The binder covers a largely β-sheet surface of catechol 2,3-dioxygenase from Hyphomicrobiales. The site offers a strand edge for backbone pairing, a tyrosine at the end of that strand, and a neighbouring hydrophobic patch bordered by serines and an arginine. The binder, a 90-residue miniprotein, runs its fourth strand along that edge and lays its first helix over the patch.

Target sequence: MSAVRYFVRDVQEAIAFYTDVLEFELIAQYGPAMAIVRRGSLTLWLAGPRSSAAQPTAEGETPSAGGWNRIVLITDDLTSRQAGIEAAGCTIRVPLRTGPGGSQLVILDPSGNSIELFEEG

Starting binder: GVQEVTFKAGKLELVARVDDDYRLKIENNDGGVYSMLNVKADIKVKDDKLIIEMDKNVEYQNIAAFLNEMGGLKVKVKKKKDKIRITISN

A model of the two together, with the target as the first chain:
């Protein structure tokens, strides 16, 4: 199996977002340090500020959210789902775009991690 | 059947359980909870080690990631033909 690690500012906040908004399943939590959530074959390791993964490197670099690399969730009926996403107060990083291969919407989690929702055409 | 064991490593206490519905659950006394459905596993404590043996298709790496946040543990994974054995020690 493979996993993606996302750095989050608050583990409980992130759990609520991924489970309630994006329909991930909670697999594990270690208090404020980390959680593991899964949707289908995609496993996401949510690393809080107290987690071992979020500590500065020996050279002093601190891992953080905010980049453009992102998980891609294949989504049915993206137009309908966008309304629920907006009602949940999610930040939209890239508005809905429709092209020959499908539709794309890029949102942020509460910590600024990018998530792409993609509906095939 | 239901299996339940308690493992202690200093102040840390782990309770591992496999129930009749094949849920593997690992809880500690510091707010940690791991839970997975559809896991055929055998659990035991022997020689001051917690031993979990499960089918090879189980995503054991999630268990290892969970355990890595608990200081003071050593985790050894041994892959067998059809099984994975996780050995947890102080």
């Amino acid at each position: 199996m493979s996993a993606v690690r996302y750095f989050v500012r608050d583990v409980q906040e992130a759990i609520a977002f991924y489970t309630d908004v994006l329909e991930f399943e909670l697999i594990a939590q270690y208090g404020p340090a980390m959680a593991i959530v899964r949707r289908g074959s995609l496993t996401l390791w949510l690393a809080g500020p107290r987690s071992s993964a979020a500590q500065p490197t020996a050279e002093g670099e601190t891992p953080s959210a905010g980049g453009w690399n992102r998980i891609v969730l294949i989504t049915d009926d993206l137009t309908s789902r966008q309304a629920g996403i907006e009602a949940a107060g999610c930040t939209i990083r890239v508005p809905l775009r429709t092209g020959p291969g499908g539709s794309q919407l890029v949102i942020l989690d509460p910590s600024g991690n990018s998530i792409e929702l993609f509906e095939e055409g | 059947g239901v299996q339940e064991v308690t493992f202690k490593a200093g102040k840390l206490e782990l309770v591992a359980r496999v129930d009749d519905d094949y849920r593997l659950k690992i809880e500690n006394n510091d707010g940690g909870v791991y839970s997975m459905l559809n896991v055929k596993a055998d659990i035991k404590v022997k020689d001051d080690k917690l031993i979990i043996e499960m089918d090879k298709n189980v995503e054991y790496q999630n268990i290892a990631a969970f355990l890595n946040e608990m200081g003071g543990l050593k985790v050894k994974v041994k892959k067998k033909k059809d099984k994975i054995r996780i050995t947890i020690s102080n």

Every effect described here rests on how a structure prediction model rates the interface, so structures and outcomes are computed, not measured. Each step makes one replacement in the current lead, the best design up to that point.

## Step 1: A65L

A65L is predicted to bind much more weakly than the starting design and is dropped. The binder's helix residue A65 rests against target W45, whereas the leucine variant cannot be placed on the target with confidence. Leucine's shape may fit poorly against the tryptophan ring in this design.

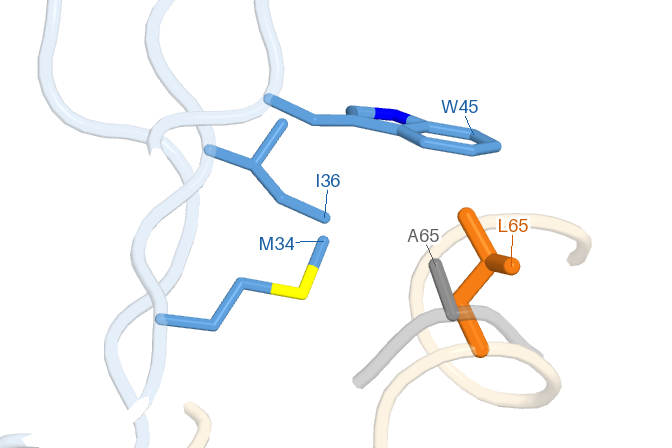
A65L near target M34, I36 and W45, with the old side chain in gray, the new one in orange and target residues in blue. Only one of the repeated predictions is pictured each time, with dashes for its possible hydrogen bonds; the text goes by what most predictions agree on, which may be fewer bonds.

## Step 2: E69N

E69N comes out far behind in the prediction. On the binder helix, E69 lies against target Y30, M34 and S51 and hydrogen-bonds to both the backbone and side chain of target S52. Asparagine gives no reliable complex, plausibly because it is shorter and uncharged and cannot reproduce those bonds. Glutamate stays.

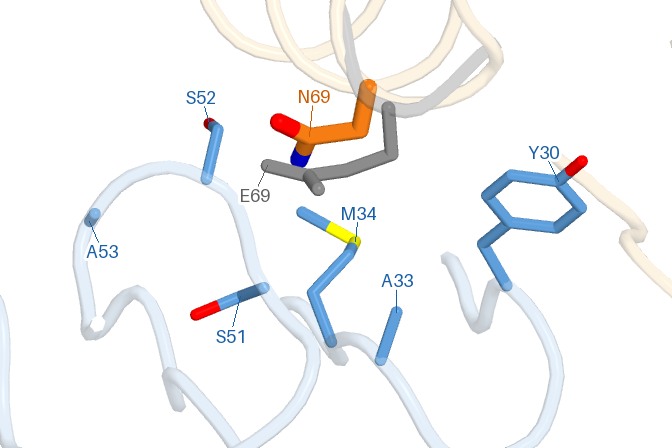
E69N laid onto the current lead's pose, with target Y30, M34, S51 and S52.

## Step 3: F66N

F66N is expected to reduce affinity sharply, so the starting design remains the current lead. Binder F66 extends from the helix to meet target Q29 and Y30. With asparagine the binding mode becomes uncertain, which suggests that a small polar amide cannot substitute for the broad nonpolar ring.

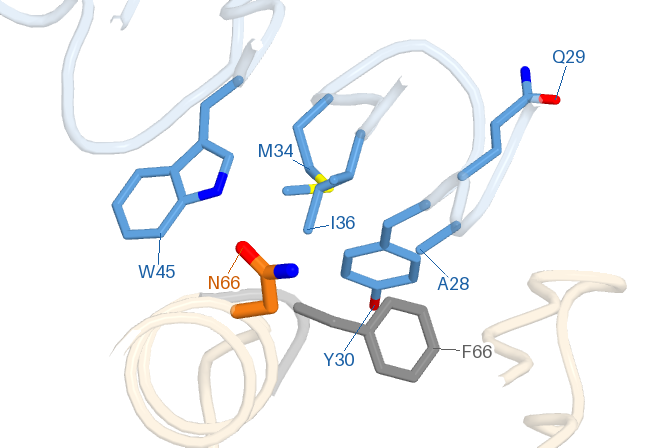
F66N superimposed on the current lead's pose, among target residues including Q29, Y30 and M34.

## Step 4: N28S

N28S is predicted to bind far more tightly and becomes the current lead. In the binder's third strand, both asparagine and serine only graze target Y30, and the variant even loses a backbone hydrogen bond between binder G31 and target G31. The contacts do not explain the gain, though a smaller side chain might let nearby residues settle more comfortably.

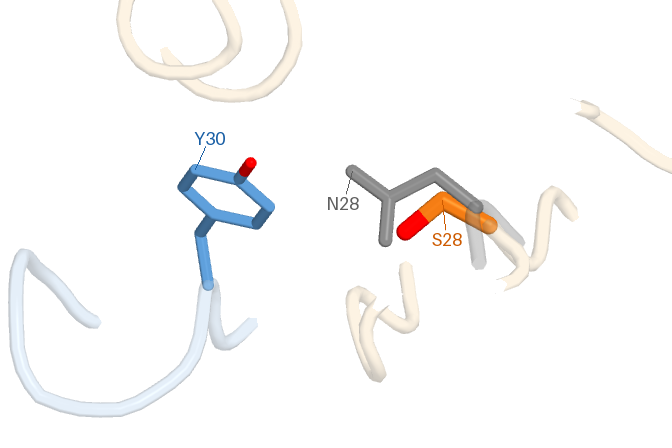
N28S beside target Y30.

## Step 5: N62Y

N62Y is greatly inferior by the score and is not kept. The binder's helix residue N62 touches target I36 and hydrogen-bonds to target W45. No dependable pose emerges with tyrosine, whose ring probably needs more room than is available and is unlikely to preserve the amide's hydrogen bond.

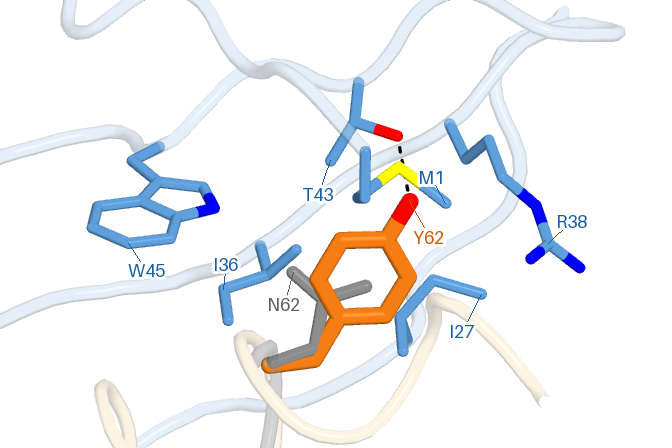
N62Y with surrounding target residues, including I36, R38 and W45.

## Step 6: S28L

S28L is predicted to be strongly deleterious, so serine is retained. Binder S28 has only marginal contact with target Y30, yet leucine leaves the complex without a well-defined arrangement. Serine, asparagine and leucine rank in order of increasing bulk, suggesting that space is limited here.

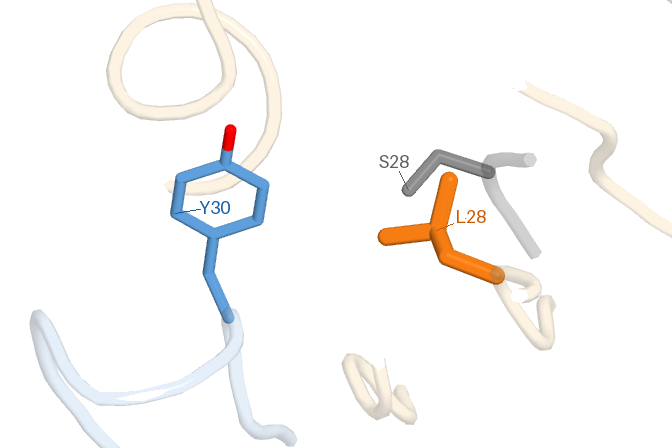
S28L next to target Y30.

## Step 7: D30G

D30G comes out behind in the prediction and is set aside. The binder's loop residue D30 leans on target Y30 and forms a hydrogen bond with it, while glycine hardly reaches the tyrosine. The cost could come from the lost contacts, from the extra backbone freedom of glycine, or from both.

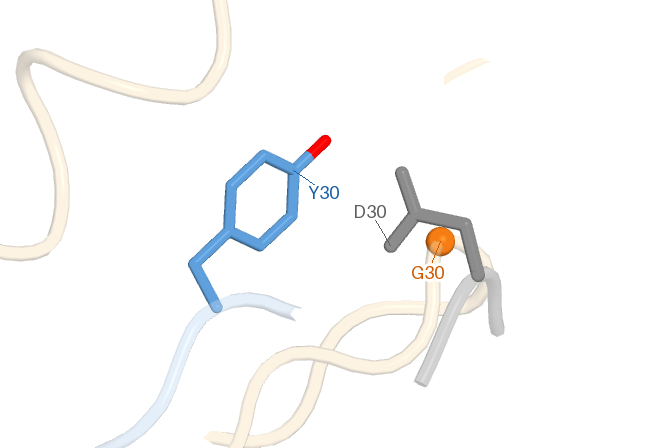
D30G in the binder, shown with target Y30.

## Step 8: D30P

D30P is predicted to be roughly neutral, and the current lead keeps aspartate. Like glycine, proline gives up the hydrogen bond and most of the contact with target Y30, but here the backbone bond between binder G31 and target G31 returns. That bond and a stiffer loop may offset the loss, a compensation glycine would not provide.

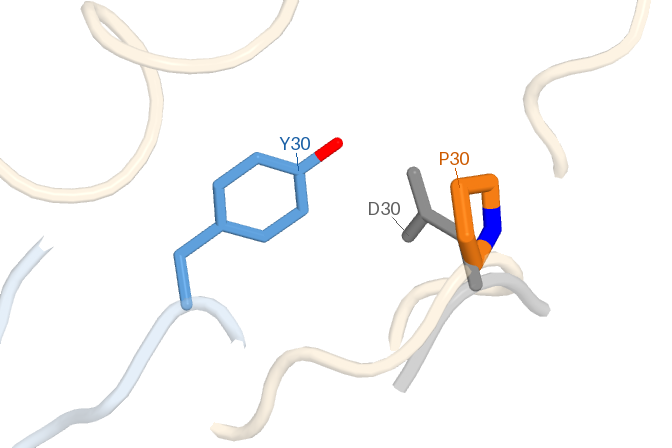
D30P in the binder, alongside target Y30.

## Step 9: M36N

With M36N, the design is predicted to bind much more weakly, and methionine stays. Binder M36, on the fourth strand, lies against target R38, while the asparagine variant has no convincing docked position. A long, flexible, nonpolar side chain may suit the arginine's aliphatic stem better than a short amide does.

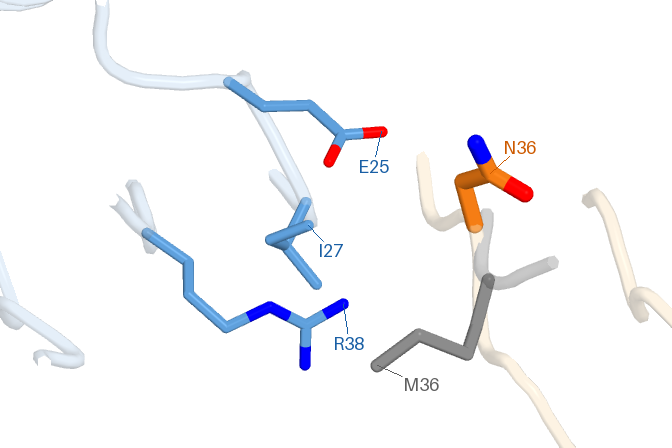
M36N near target E25, I27 and R38.

## Step 10: E69H

E69H is expected to reduce affinity greatly and is discarded. Where glutamate holds the binder helix against target Y30, M34, S51 and S52, histidine yields no trustworthy complex. Its ring can form hydrogen bonds, but probably lacks the reach and geometry with which the carboxylate engages target S52.

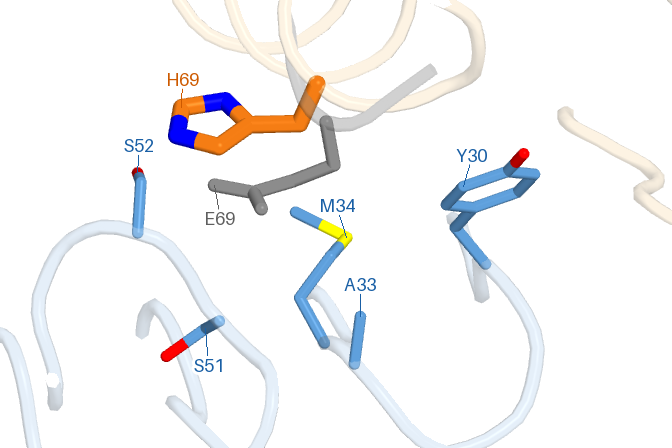
E69H overlaid on the current lead's pose, with target Y30, M34, S51 and S52.

## Step 11: G71P

G71P is expected to enhance affinity and joins N28S in the current lead. In the binder loop after the helix, glycine makes no consistent contact with the target, whereas proline sits against target Y30. Proline rings pair well with aromatic faces, and restricting the loop's motion may also help.

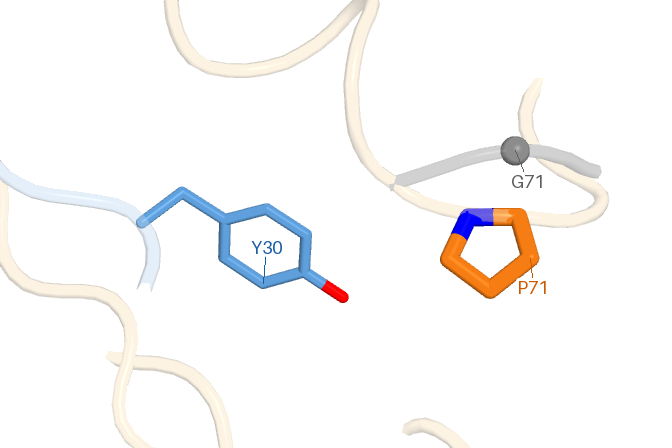
G71P beside target Y30.

## Step 12: G32E

G32E falls far behind in the prediction, so glycine remains. Binder G32 belongs to the pairing strand and just brushes target Q29 and Y30. The glutamate variant cannot be docked reliably, perhaps because a long, charged side chain crowds the junction or the strand needs a conformation that glycine adopts more easily.

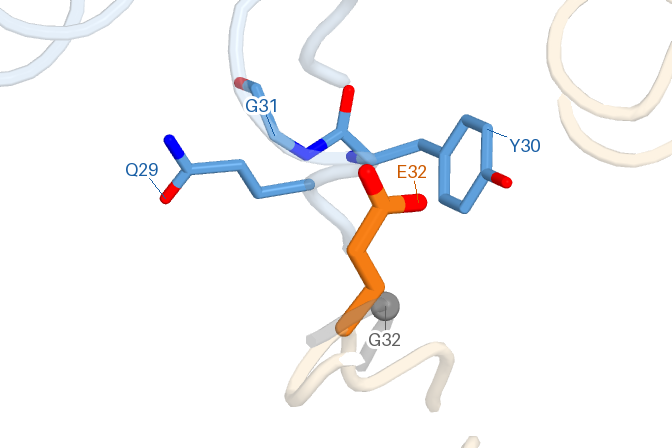
G32E placed on the current lead's pose, near target Q29, Y30 and G31.

## Step 13: M70V

By the score, M70V is far inferior, and it is not carried forward. Both methionine and valine at this binder loop position contact target Y30, so the contacts alone do not account for the drop. The shorter, β-branched valine may meet the ring less snugly or strain the backbone at the helix end.

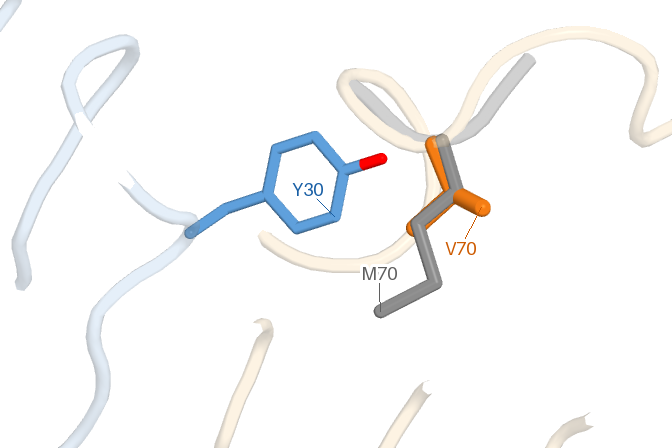
M70V next to target Y30.

## Step 14: E69Y

E69Y is predicted to be highly deleterious, leaving glutamate in place. Tyrosine keeps the contacts with target Y30, M34 and S51 and adds target A33, but both hydrogen bonds to target S52 disappear, and binder F66 loses contact with target Y30. Together with the asparagine and histidine variants, this points to a specific need for the carboxylate that extra packing cannot meet.

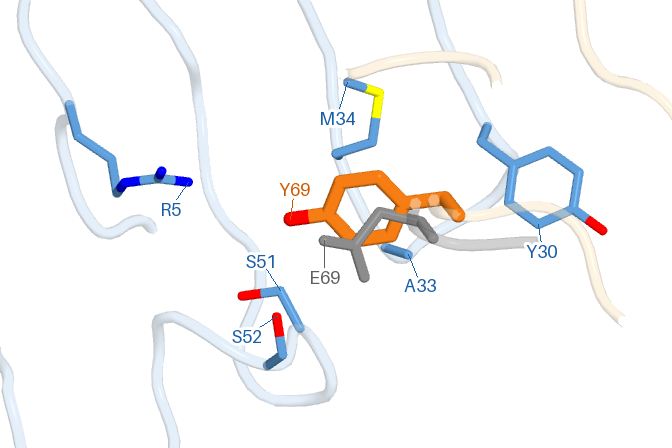
E69Y among target residues including Y30, A33, M34, S51 and S52.

## Step 15: A65I

A65I comes out about level in the prediction, and alanine is kept. Isoleucine preserves the helix contact with target W45 and also reaches target I36, with no net benefit. Size alone therefore cannot explain step 1, since leucine is equally large. The different branching may matter, although the current lead has also gained N28S + G71P since then.

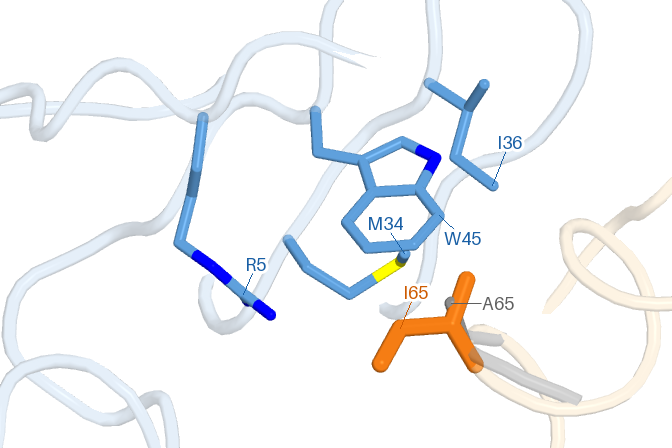
A65I with target R5, M34, I36 and W45.

## Step 16: Y34L

Y34L is predicted to be beneficial and enters the current lead. On the binder's pairing strand, tyrosine contacts target I27 and A28, while leucine retains only the A28 contact. That loss offers no obvious reason for the improvement, but a more compact hydrophobic side chain may fit better alongside the paired backbones.

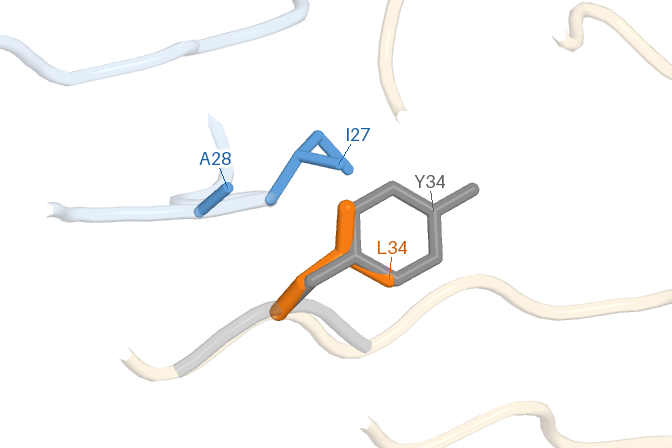
Y34L near target I27 and A28.

## Step 17: E59K

E59K is predicted to bind more weakly and is left out. The binder's loop residue E59 touches target M1 and forms a salt bridge with target R38. Lysine keeps the first contact but puts a positive charge near the arginine, so the likely cause is an attraction turned into a repulsion.

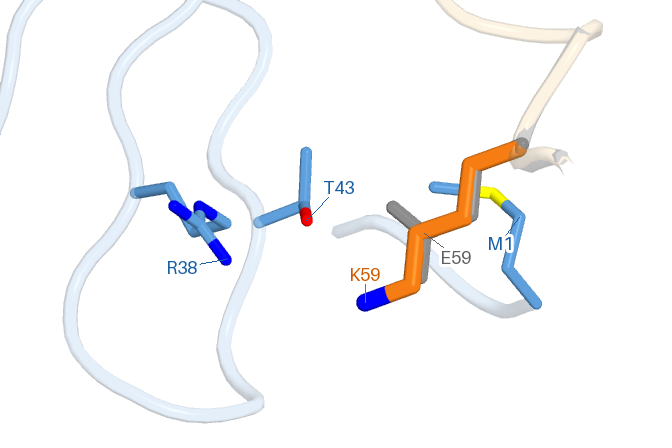
E59K with target M1, R38 and T43.

## The resulting design and what the target wants

The best design overall carries N28S + Y34L + G71P. It has a confidently modelled interface and is predicted to bind far more tightly than the starting design.

Final binder: GVQEVTFKAGKLELVARVDDDYRLKIESNDGGVLSMLNVKADIKVKDDKLIIEMDKNVEYQNIAAFLNEMPGLKVKVKKKKDKIRITISN

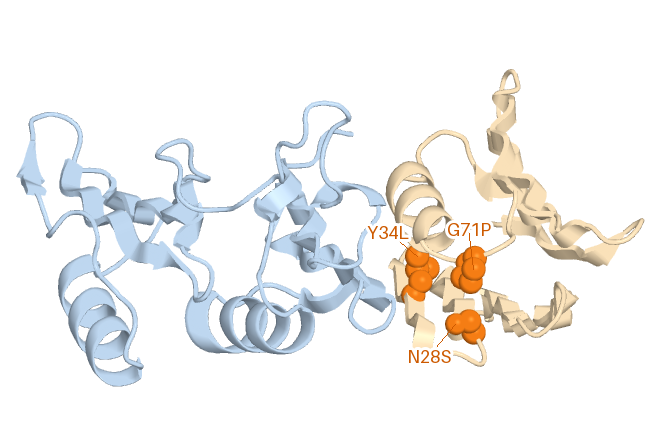
The whole final complex, with the target in pale blue, the binder in pale orange and the side chains that differ from the start as orange spheres.

The predictions favor a binder that pairs with the target's strand edge and covers the adjacent sheet with a helix. Binder V33 and S35 make the backbone hydrogen bonds to target Q29 and I27. Along that binder strand, glycine is preferred to glutamate at 32, leucine to tyrosine at 34, and methionine to asparagine at 36, although M36 is not among the final design's main contacts.

On the binder helix, the favored set is a compact hydrogen-bonding N62 facing target W45, an aromatic F66 over target A28, Q29 and Y30, and E69 bonded to target S52. Every replacement tried at these three positions carries a large predicted cost. Binder position 65 accepts alanine or isoleucine, while leucine fares badly in the starting design. Just before the helix, an acidic residue at 59 complements target R38.

Around target Y30, the predictions favor a binder with a small serine at 28, aspartate or proline at 30, a flexible methionine at 70 and proline at 71. They argue against bulk at binder positions 28 and 62, glycine at 30 or 71, valine at 70, a positive charge at 59, and giving up the carboxylate at 69.